# Shaping a nanobody against a GIY-YIG domain protein

The target, a GIY-YIG domain-containing protein from candidate-phyla bacteria: MPSNTTSRVFFYIYILRSLTDGKNYIGYTNNLKRRIKEHEHGLSFSTKFRLPFKLIYFEGCLSEQDAKRREQYLKTTQGRRFTGLRLLEYQRQSAFGTGS

The starting nanobody: QVQLVESGGGSVQPGESLRLSCQASGRSISSYVMAWYRQAPGKQRELVARIYPNGDAKYGDSAWGRFTISRDNTRNTVYLQMTSLNVEDTAVYYCNGGKSIIIFGEEEKQYWGRGTQVTVSS

Predicted complex (target, then binder):
Amino acid sequence: MPSNTTSRVFFYIYILRSLTDGKNYIGYTNNLKRRIKEHEHGLSFSTKFRLPFKLIYFEGCLSEQDAKRREQYLKTTQGRRFTGLRLLEYQRQSAFGTGS
Amino acid sequence: QVQLVESGGGSVQPGESLRLSCQASGRSISSYVMAWYRQAPGKQRELVARIYPNGDAKYGDSAWGRFTISRDNTRNTVYLQMTSLNVEDTAVYYCNGGKSIIIFGEEEKQYWGRGTQVTVSS
């Protein structure tokens, strides 16, 4: 019998960085691979004209409500500060590797 | 790992049409953002048209209403149909593309063809 995955499924909050405008897109999903393929094939209205993107961060939790709250937080000024500090070394390496 | 080869360029008179083709090899381009750019002598390279994996397109100002970008993922090919050509369309036309989403340490690599010359003269 197939299991009911809604009660045992992680919810992911993820960040894509647009290589077109240099800005982030933040979303959440209970199936990260499927959602990335949707973005990849231009099936998301919010991202299709900002392609291409780089997946730079994700985190997971077991509550959809916590994921929604986290997604909203990451879109705030304080959330952007968190993201900057959380990805500090990655962003430093990317600046050296992409500084042209 | 991806090679792009343009074809279909040539010399034509104003008002005529040309269809450019960009054949990709090495990998499928079905999830790529593909584009045509052009560069006239002494000018900066400019976007002509961009096509997204779902088939939606965006056009530069110079191409609006006259050019159509399309893709055929089964042939791994992108096309630019150019109509109502004028002298200002004289340029080398370049095919360009790259992955729409980069994950797992994949390279942020853009691929470029060598270009095909389009010349419009009376």

Residues are numbered sequentially along each chain, not by an antibody scheme. All structures and outcomes here are computed, not measured: each swap's effect is inferred from how a structure predictor rates the interface.

The target's site comprises a helix bearing Ile36, His39, Glu40 and His41, a loop from Gly42 through Pro52, and a strand running from Phe53 to Leu55, with Leu19 nearby. The binder's CDR3 pairs backbone to backbone with that strand, CDR2 lies against the loop, and CDR1 touches the helix.

## Ser100Ile

With Ser100Ile, the binder is predicted to bind far more weakly. Its serine hydrogen-bonds to the backbone of target Glu40 and packs against Leu51. The variant cannot be placed reliably, but isoleucine lacks the hydroxyl and may be too bulky here.

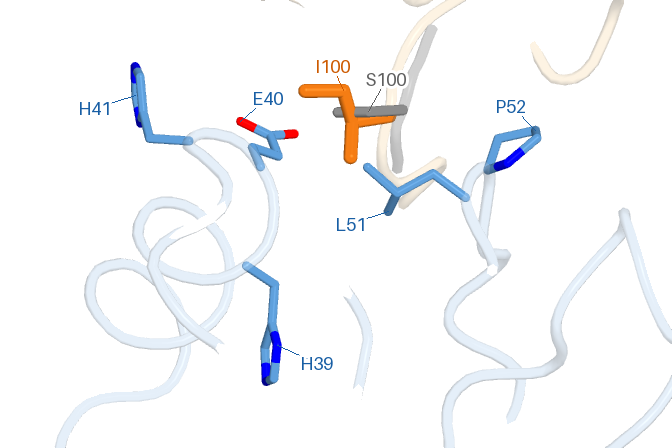
Ser100Ile, with the old side chain gray, the new one orange, and target His39, Glu40, His41, Leu51 and Pro52 blue. Here and below, any dashes link polar atoms that lie close in one sampled model; a bond that most other predictions lack is treated as absent in the text.

## Lys99Gly

Lys99Gly is expected to give a weaker binder. The lysine only grazes target Pro52, so lost contact explains little, and the new binding position is uncertain. Glycine may make CDR3 too flexible.

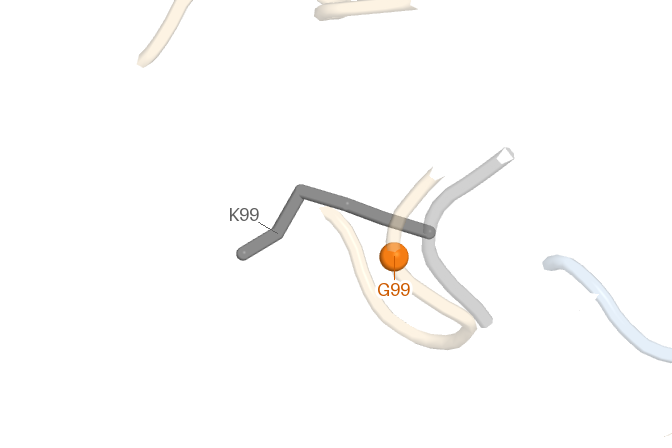
Lys99Gly, with no target residue near enough to draw.

## Ile101Thr, Ile103Thr and Glu108Arg

Combining Ile101Thr, Ile103Thr and Glu108Arg weakens predicted binding greatly. Binder Ile101 nestles among target Ile36, His39, Glu40 and Phe53, Ile103 covers Leu55, and Glu108 forms a salt bridge with Lys54. No trustworthy complex emerges, and either the smaller, polar threonines or the charge reversal could be responsible.

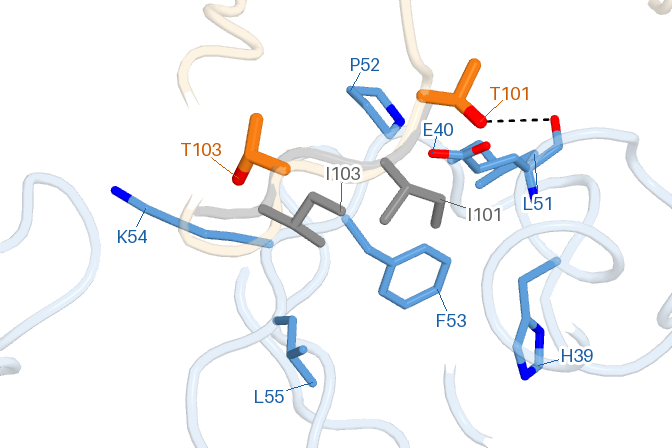
Ile101Thr and Ile103Thr near target His39, Glu40, Phe53 and Leu55.

## Asp56Arg, Ile102Val and Ile103Phe

The design with Asp56Arg, Ile102Val and Ile103Phe is expected to be a much weaker binder. Originally, binder Asp56 touches target Phe49, Ile102 makes backbone hydrogen bonds with Phe53 and Leu55, and Ile103 rests on Leu55. The variant's placement is unresolved. Both CDR3 swaps remain hydrophobic, so shape may matter, though the arginine confounds that reading.

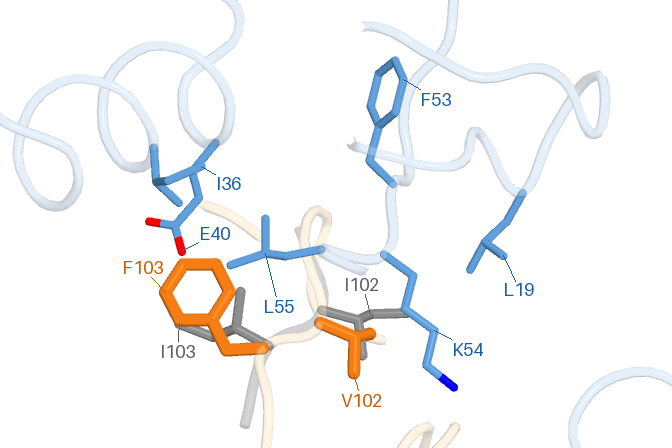
Ile102Val and Ile103Phe beside target Phe53, Lys54 and Leu55.

## Ser31Arg and Asp56Glu

Ser31Arg with Asp56Glu is predicted to bind more weakly. Binder Ser31 hydrogen-bonds to target Glu40, and Asp56 lies on Phe49. Arginine could in principle pair with Glu40, but no dependable structure supports this. Both longer side chains may fit poorly.

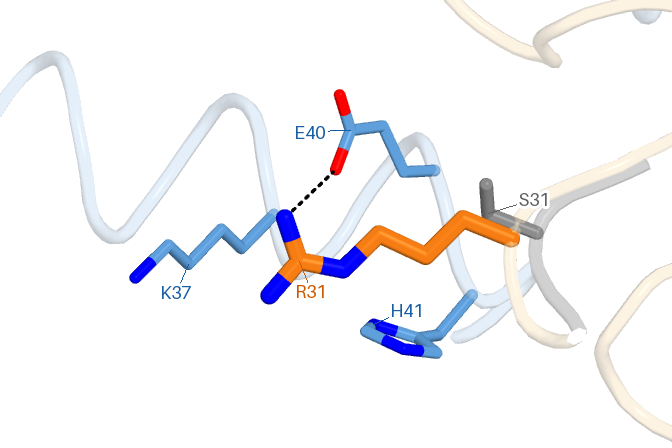
Ser31Arg near target Lys37, Glu40 and His41.

## Tyr52Glu, Pro53Gln and Ile101Phe

Together, Tyr52Glu, Pro53Gln and Ile101Phe are expected to make a far weaker binder, whose orientation is uncertain. Binder Tyr52 and Pro53 both cover target Leu51, which polar replacements probably suit less well. Phenylalanine might also crowd Ile101's niche between the target's helix and strand.

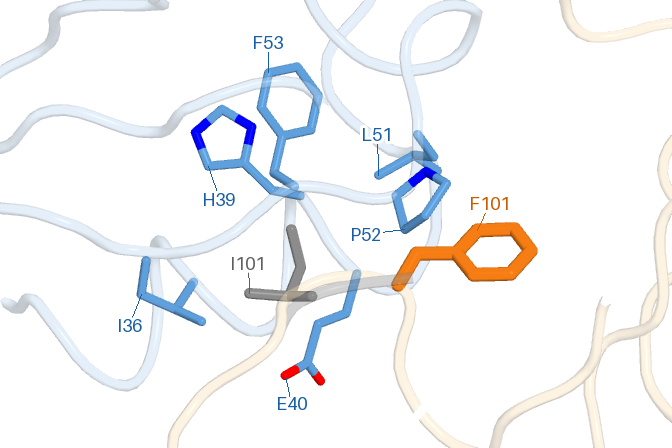
Ile101Phe among target Ile36, His39, Glu40 and Phe53.

## Pro53Gly

Pro53Gly alone yields a design predicted to bind more weakly. The proline ring packs against target His41 and Leu51. Glycine offers neither that surface nor that rigidity, a plausible reason, although the variant cannot be confidently positioned.

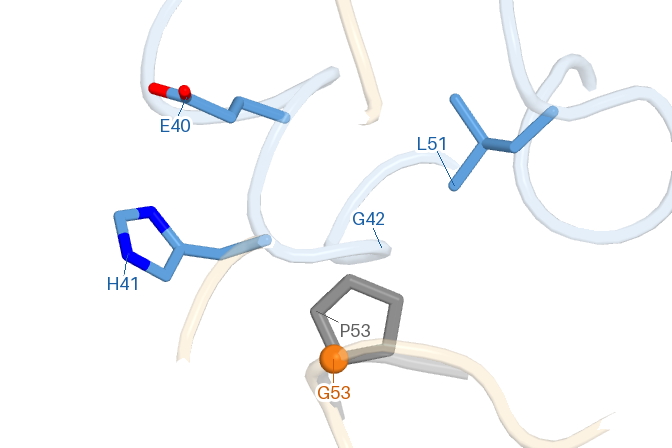
Pro53Gly near target Glu40, His41, Gly42 and Leu51.

## Ser31Asp and Ser100Arg

A much weaker binder is expected from Ser31Asp plus Ser100Arg. Both serines hydrogen-bond to target Glu40. Aspartate could repel that residue, and arginine may not fit, but no reliable complex is available to check. The starting sequence remains the best design so far.

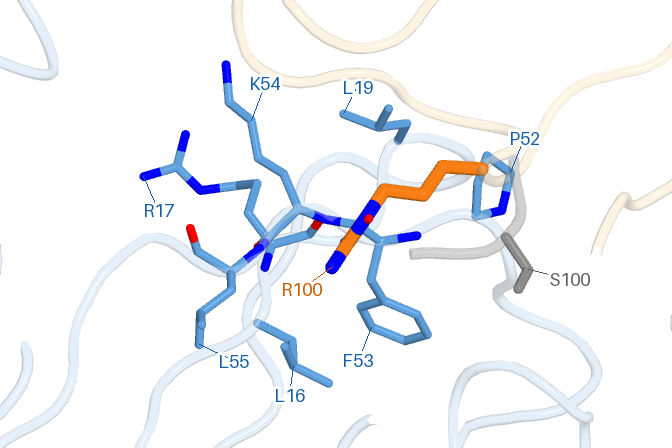
Ser100Arg, laid onto the earlier design's pose, with target Leu19, Pro52, Phe53 and Lys54.

## Tyr52Phe and Asn54Gly

With Tyr52Phe and Asn54Gly, the binder is predicted to bind far more tightly. Its residue 52 now packs on target Phe49 as well as Leu51, and its Lys58 also reaches Phe49. Binder residue 54 gives up contact with target Gly42 and merely brushes His41. Glycine may let CDR2 settle against the hydrophobic loop, though this design cannot separate the swaps. Both carry forward.

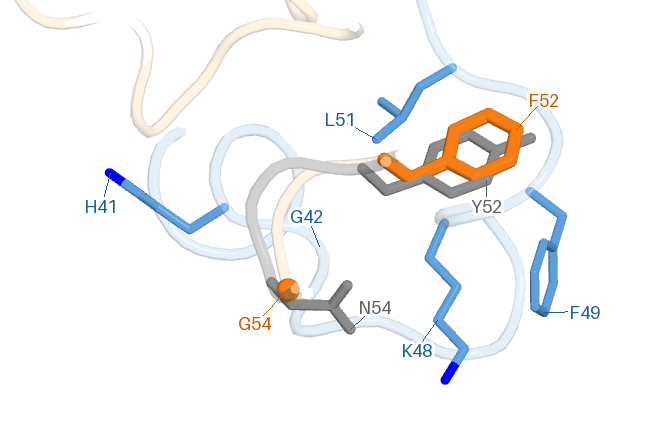
Tyr52Phe and Asn54Gly beside target His41, Gly42, Phe49 and Leu51.

## Ser31Tyr and Asp56Arg

Adding Ser31Tyr and Asp56Arg gives a design expected to be a weaker binder. Tyrosine packs on target Glu40 and His41 but loses serine's hydrogen bond. Binder Asp56, which now forms a salt bridge with target Lys48, gives way to a positive charge beside that lysine. Either change could be costly.

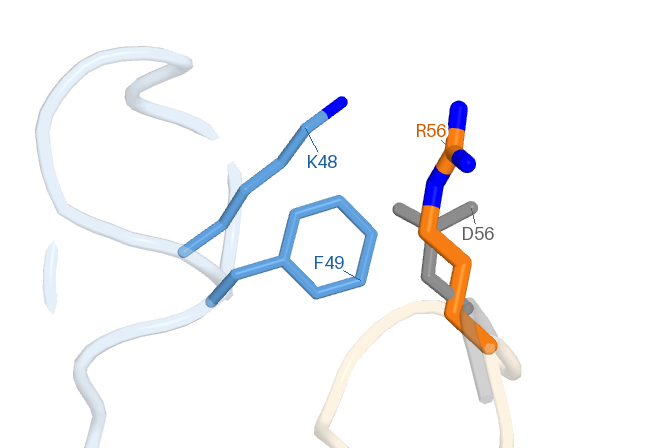
Asp56Arg next to target Lys48 and Phe49.

## Ser100Thr

Ser100Thr is predicted to bind much more weakly. The contacts do not explain this: threonine keeps the hydrogen bonds to target Glu40 and Phe53 and still touches Leu51. Its extra methyl group may strain a tight space, consistent with the result for isoleucine.

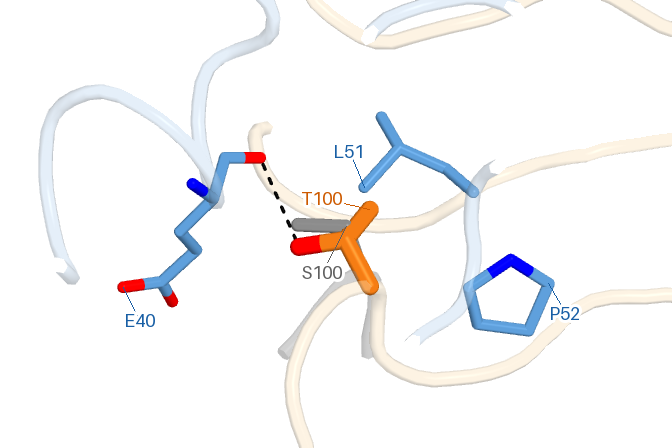
Ser100Thr near target Glu40, Leu51 and Pro52.

## Ser31Pro

Ser31Pro causes a large drop in predicted binding. The hydrogen bond to target Glu40 disappears, and proline makes no lasting contact. Binder Val33 and Pro53 leave target Leu51, while Phe52 moves from Phe49 toward His41 and Gly42. Losing this CDR1 anchor appears to shift the wider interface.

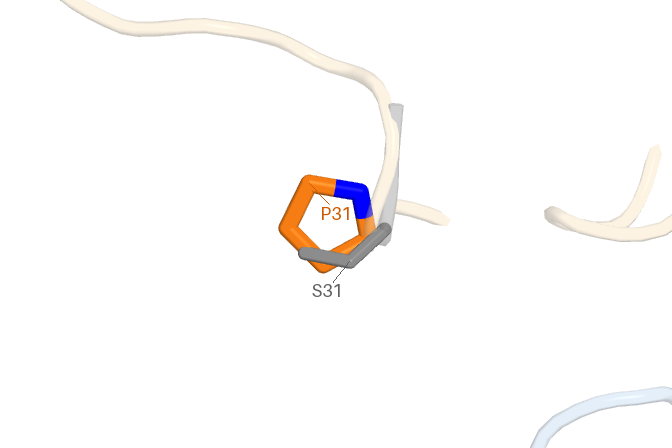
Ser31Pro, with the old binder laid onto the new pose and no target residue near enough to draw.

## Gly98Arg

Gly98Arg is expected to produce a stronger binder and is kept. Glycine has no consistent contact, whereas arginine just reaches target Leu19 and Pro52. Such light touches explain little, and replacing glycine may also steady CDR3.

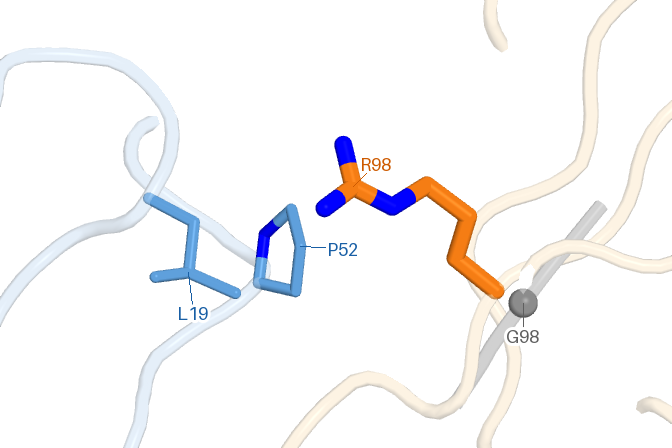
Gly98Arg near target Leu19 and Pro52.

## Phe52Tyr

Reverting with Phe52Tyr leaves predicted binding about the same, and phenylalanine stays. Tyrosine still packs on target Phe49, though no longer on Leu51. Since the hydroxyl matters little here, Asn54Gly probably supplied much of the earlier gain.

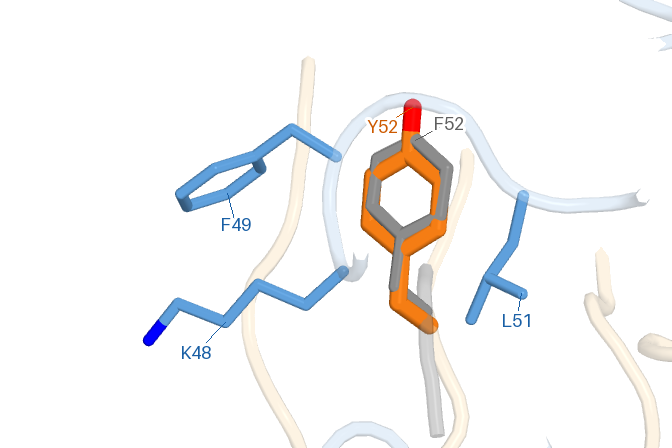
Phe52Tyr beside target Lys48, Phe49 and Leu51.

## Ser30Arg

The Ser30Arg design is predicted to bind more tightly and becomes the best design so far. Serine scarcely reaches target His41, but arginine packs against it, and binder Ser31 gains a hydrogen bond to the same histidine. The longer side chain seems to secure CDR1 on the helix.

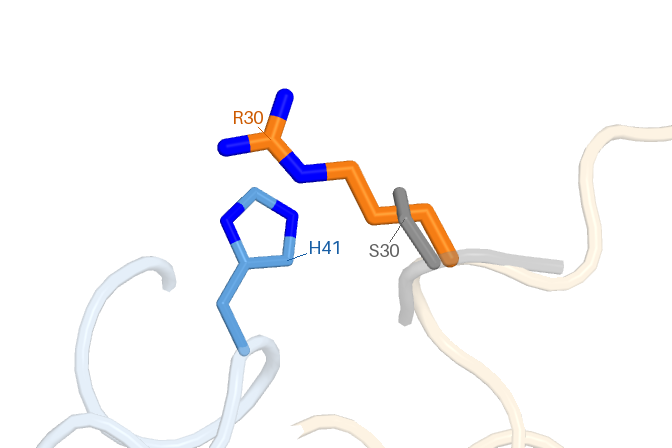
Ser30Arg with target His41.

## Phe52His, Asp56Trp and Lys99His

Phe52His, Asp56Trp and Lys99His together are expected to make a stronger binder, and all three carry forward. Binder His52 keeps the packing on target Phe49 and Leu51 and adds a hydrogen bond to the Lys48 backbone. Trp56 lays a ring on Phe49 but gives up the Lys48 salt bridge. His99 packs on target Glu40, where lysine only skimmed Pro52. The new contacts apparently outweigh the losses, which include binder Glu108's packing on Leu19, but no single swap can be credited.

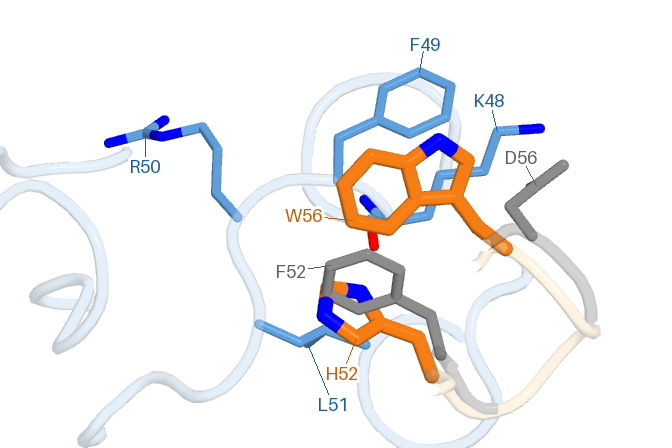
Phe52His and Asp56Trp against target Lys48, Phe49, Arg50 and Leu51.

## Trp56Phe

Trp56Phe is predicted to bind about equally well, so tryptophan is retained. Both rings pack on target Phe49, suggesting that either supplies enough surface. A new hydrogen bond from binder Arg50 to the target's Leu51 backbone brings no evident benefit.

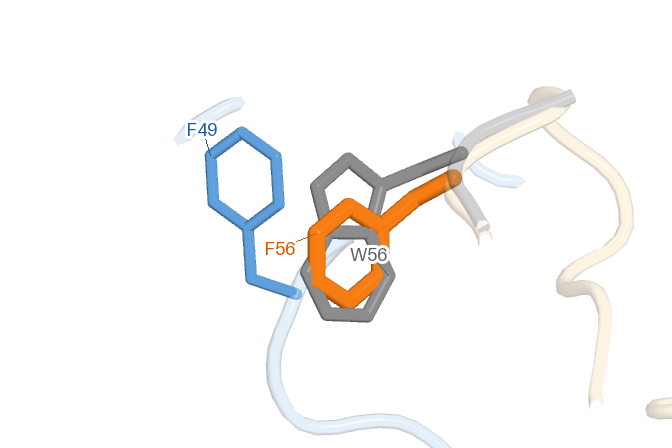
Trp56Phe against target Phe49.

## Arg98Phe, Ser100Tyr and Glu108Leu

The combination of Arg98Phe, Ser100Tyr and Glu108Leu is expected to be a far weaker binder, and its placement is doubtful. It replaces the binder's arginine on target Pro52, the serine bonded to Glu40 and the glutamate paired with Lys54. The earlier results at position 100 make tyrosine a suspect, but not the only one.

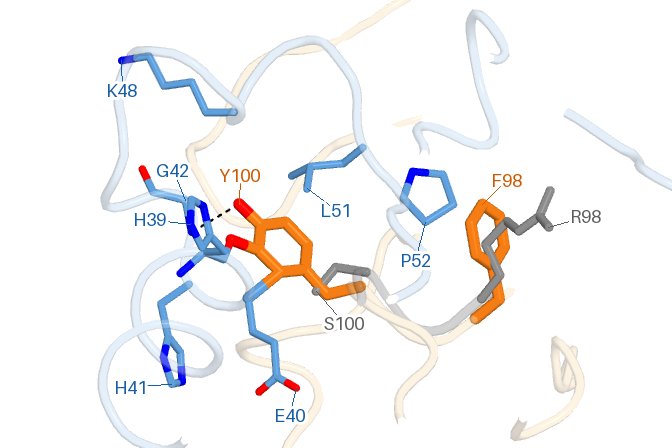
Ser100Tyr and Arg98Phe near target His39, Glu40, Leu51 and Pro52.

## Ile102Leu

With Ile102Leu, the design is predicted to bind more weakly. Leucine preserves the backbone bonds to target Phe53 and Leu55 and the packing on Lys54. Binder His99 gains a hydrogen bond to Glu40, but Glu108 loses its salt bridge with Lys54. That loss, or leucine's lower preference for strands, may explain the result.

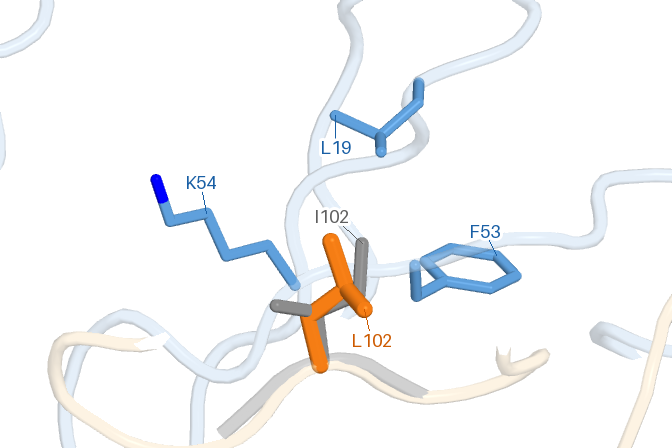
Ile102Leu beside target Leu19, Phe53 and Lys54.

## The best design overall

The best design carries Ser30Arg, Tyr52His, Asn54Gly, Asp56Trp, Gly98Arg and Lys99His. It is predicted to bind far more tightly than the starting nanobody, with a confidently modelled interface.

Its sequence: QVQLVESGGGSVQPGESLRLSCQASGRSIRSYVMAWYRQAPGKQRELVARIHPGGWAKYGDSAWGRFTISRDNTRNTVYLQMTSLNVEDTAVYYCNGRHSIIIFGEEEKQYWGRGTQVTVSS

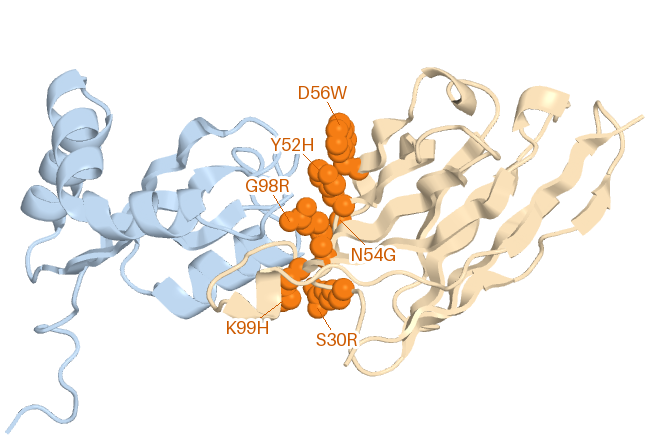
The final complex, with the target pale blue, the binder pale orange and the changed side chains as orange spheres.

## What this target wants

The predictions favor preserving the binder's CDR3 strand: a small Ser100 bonded to the target's Glu40 backbone, isoleucines at 101 to 103 along the target's helix and strand, and Glu108 opposite Lys54. Ile101, Ile103 and Glu108 are changed only in combinations, so their individual importance is less certain.

Around that core, the predictions favor Ser31 for hydrogen bonds to target Glu40 and His41, and long arginines at 30 and 98 to reach His41 and Pro52. The target's Phe49 and Leu51 patch suits rings at binder positions 52 and 56, alongside Pro53 and Gly54. His99, against target Glu40, is supported only as part of a group.

They disfavor anything larger than serine at 100, proline at 31, glycine at 53 or 99, leucine at 102, and possibly a positive charge at 56 beside target Lys48.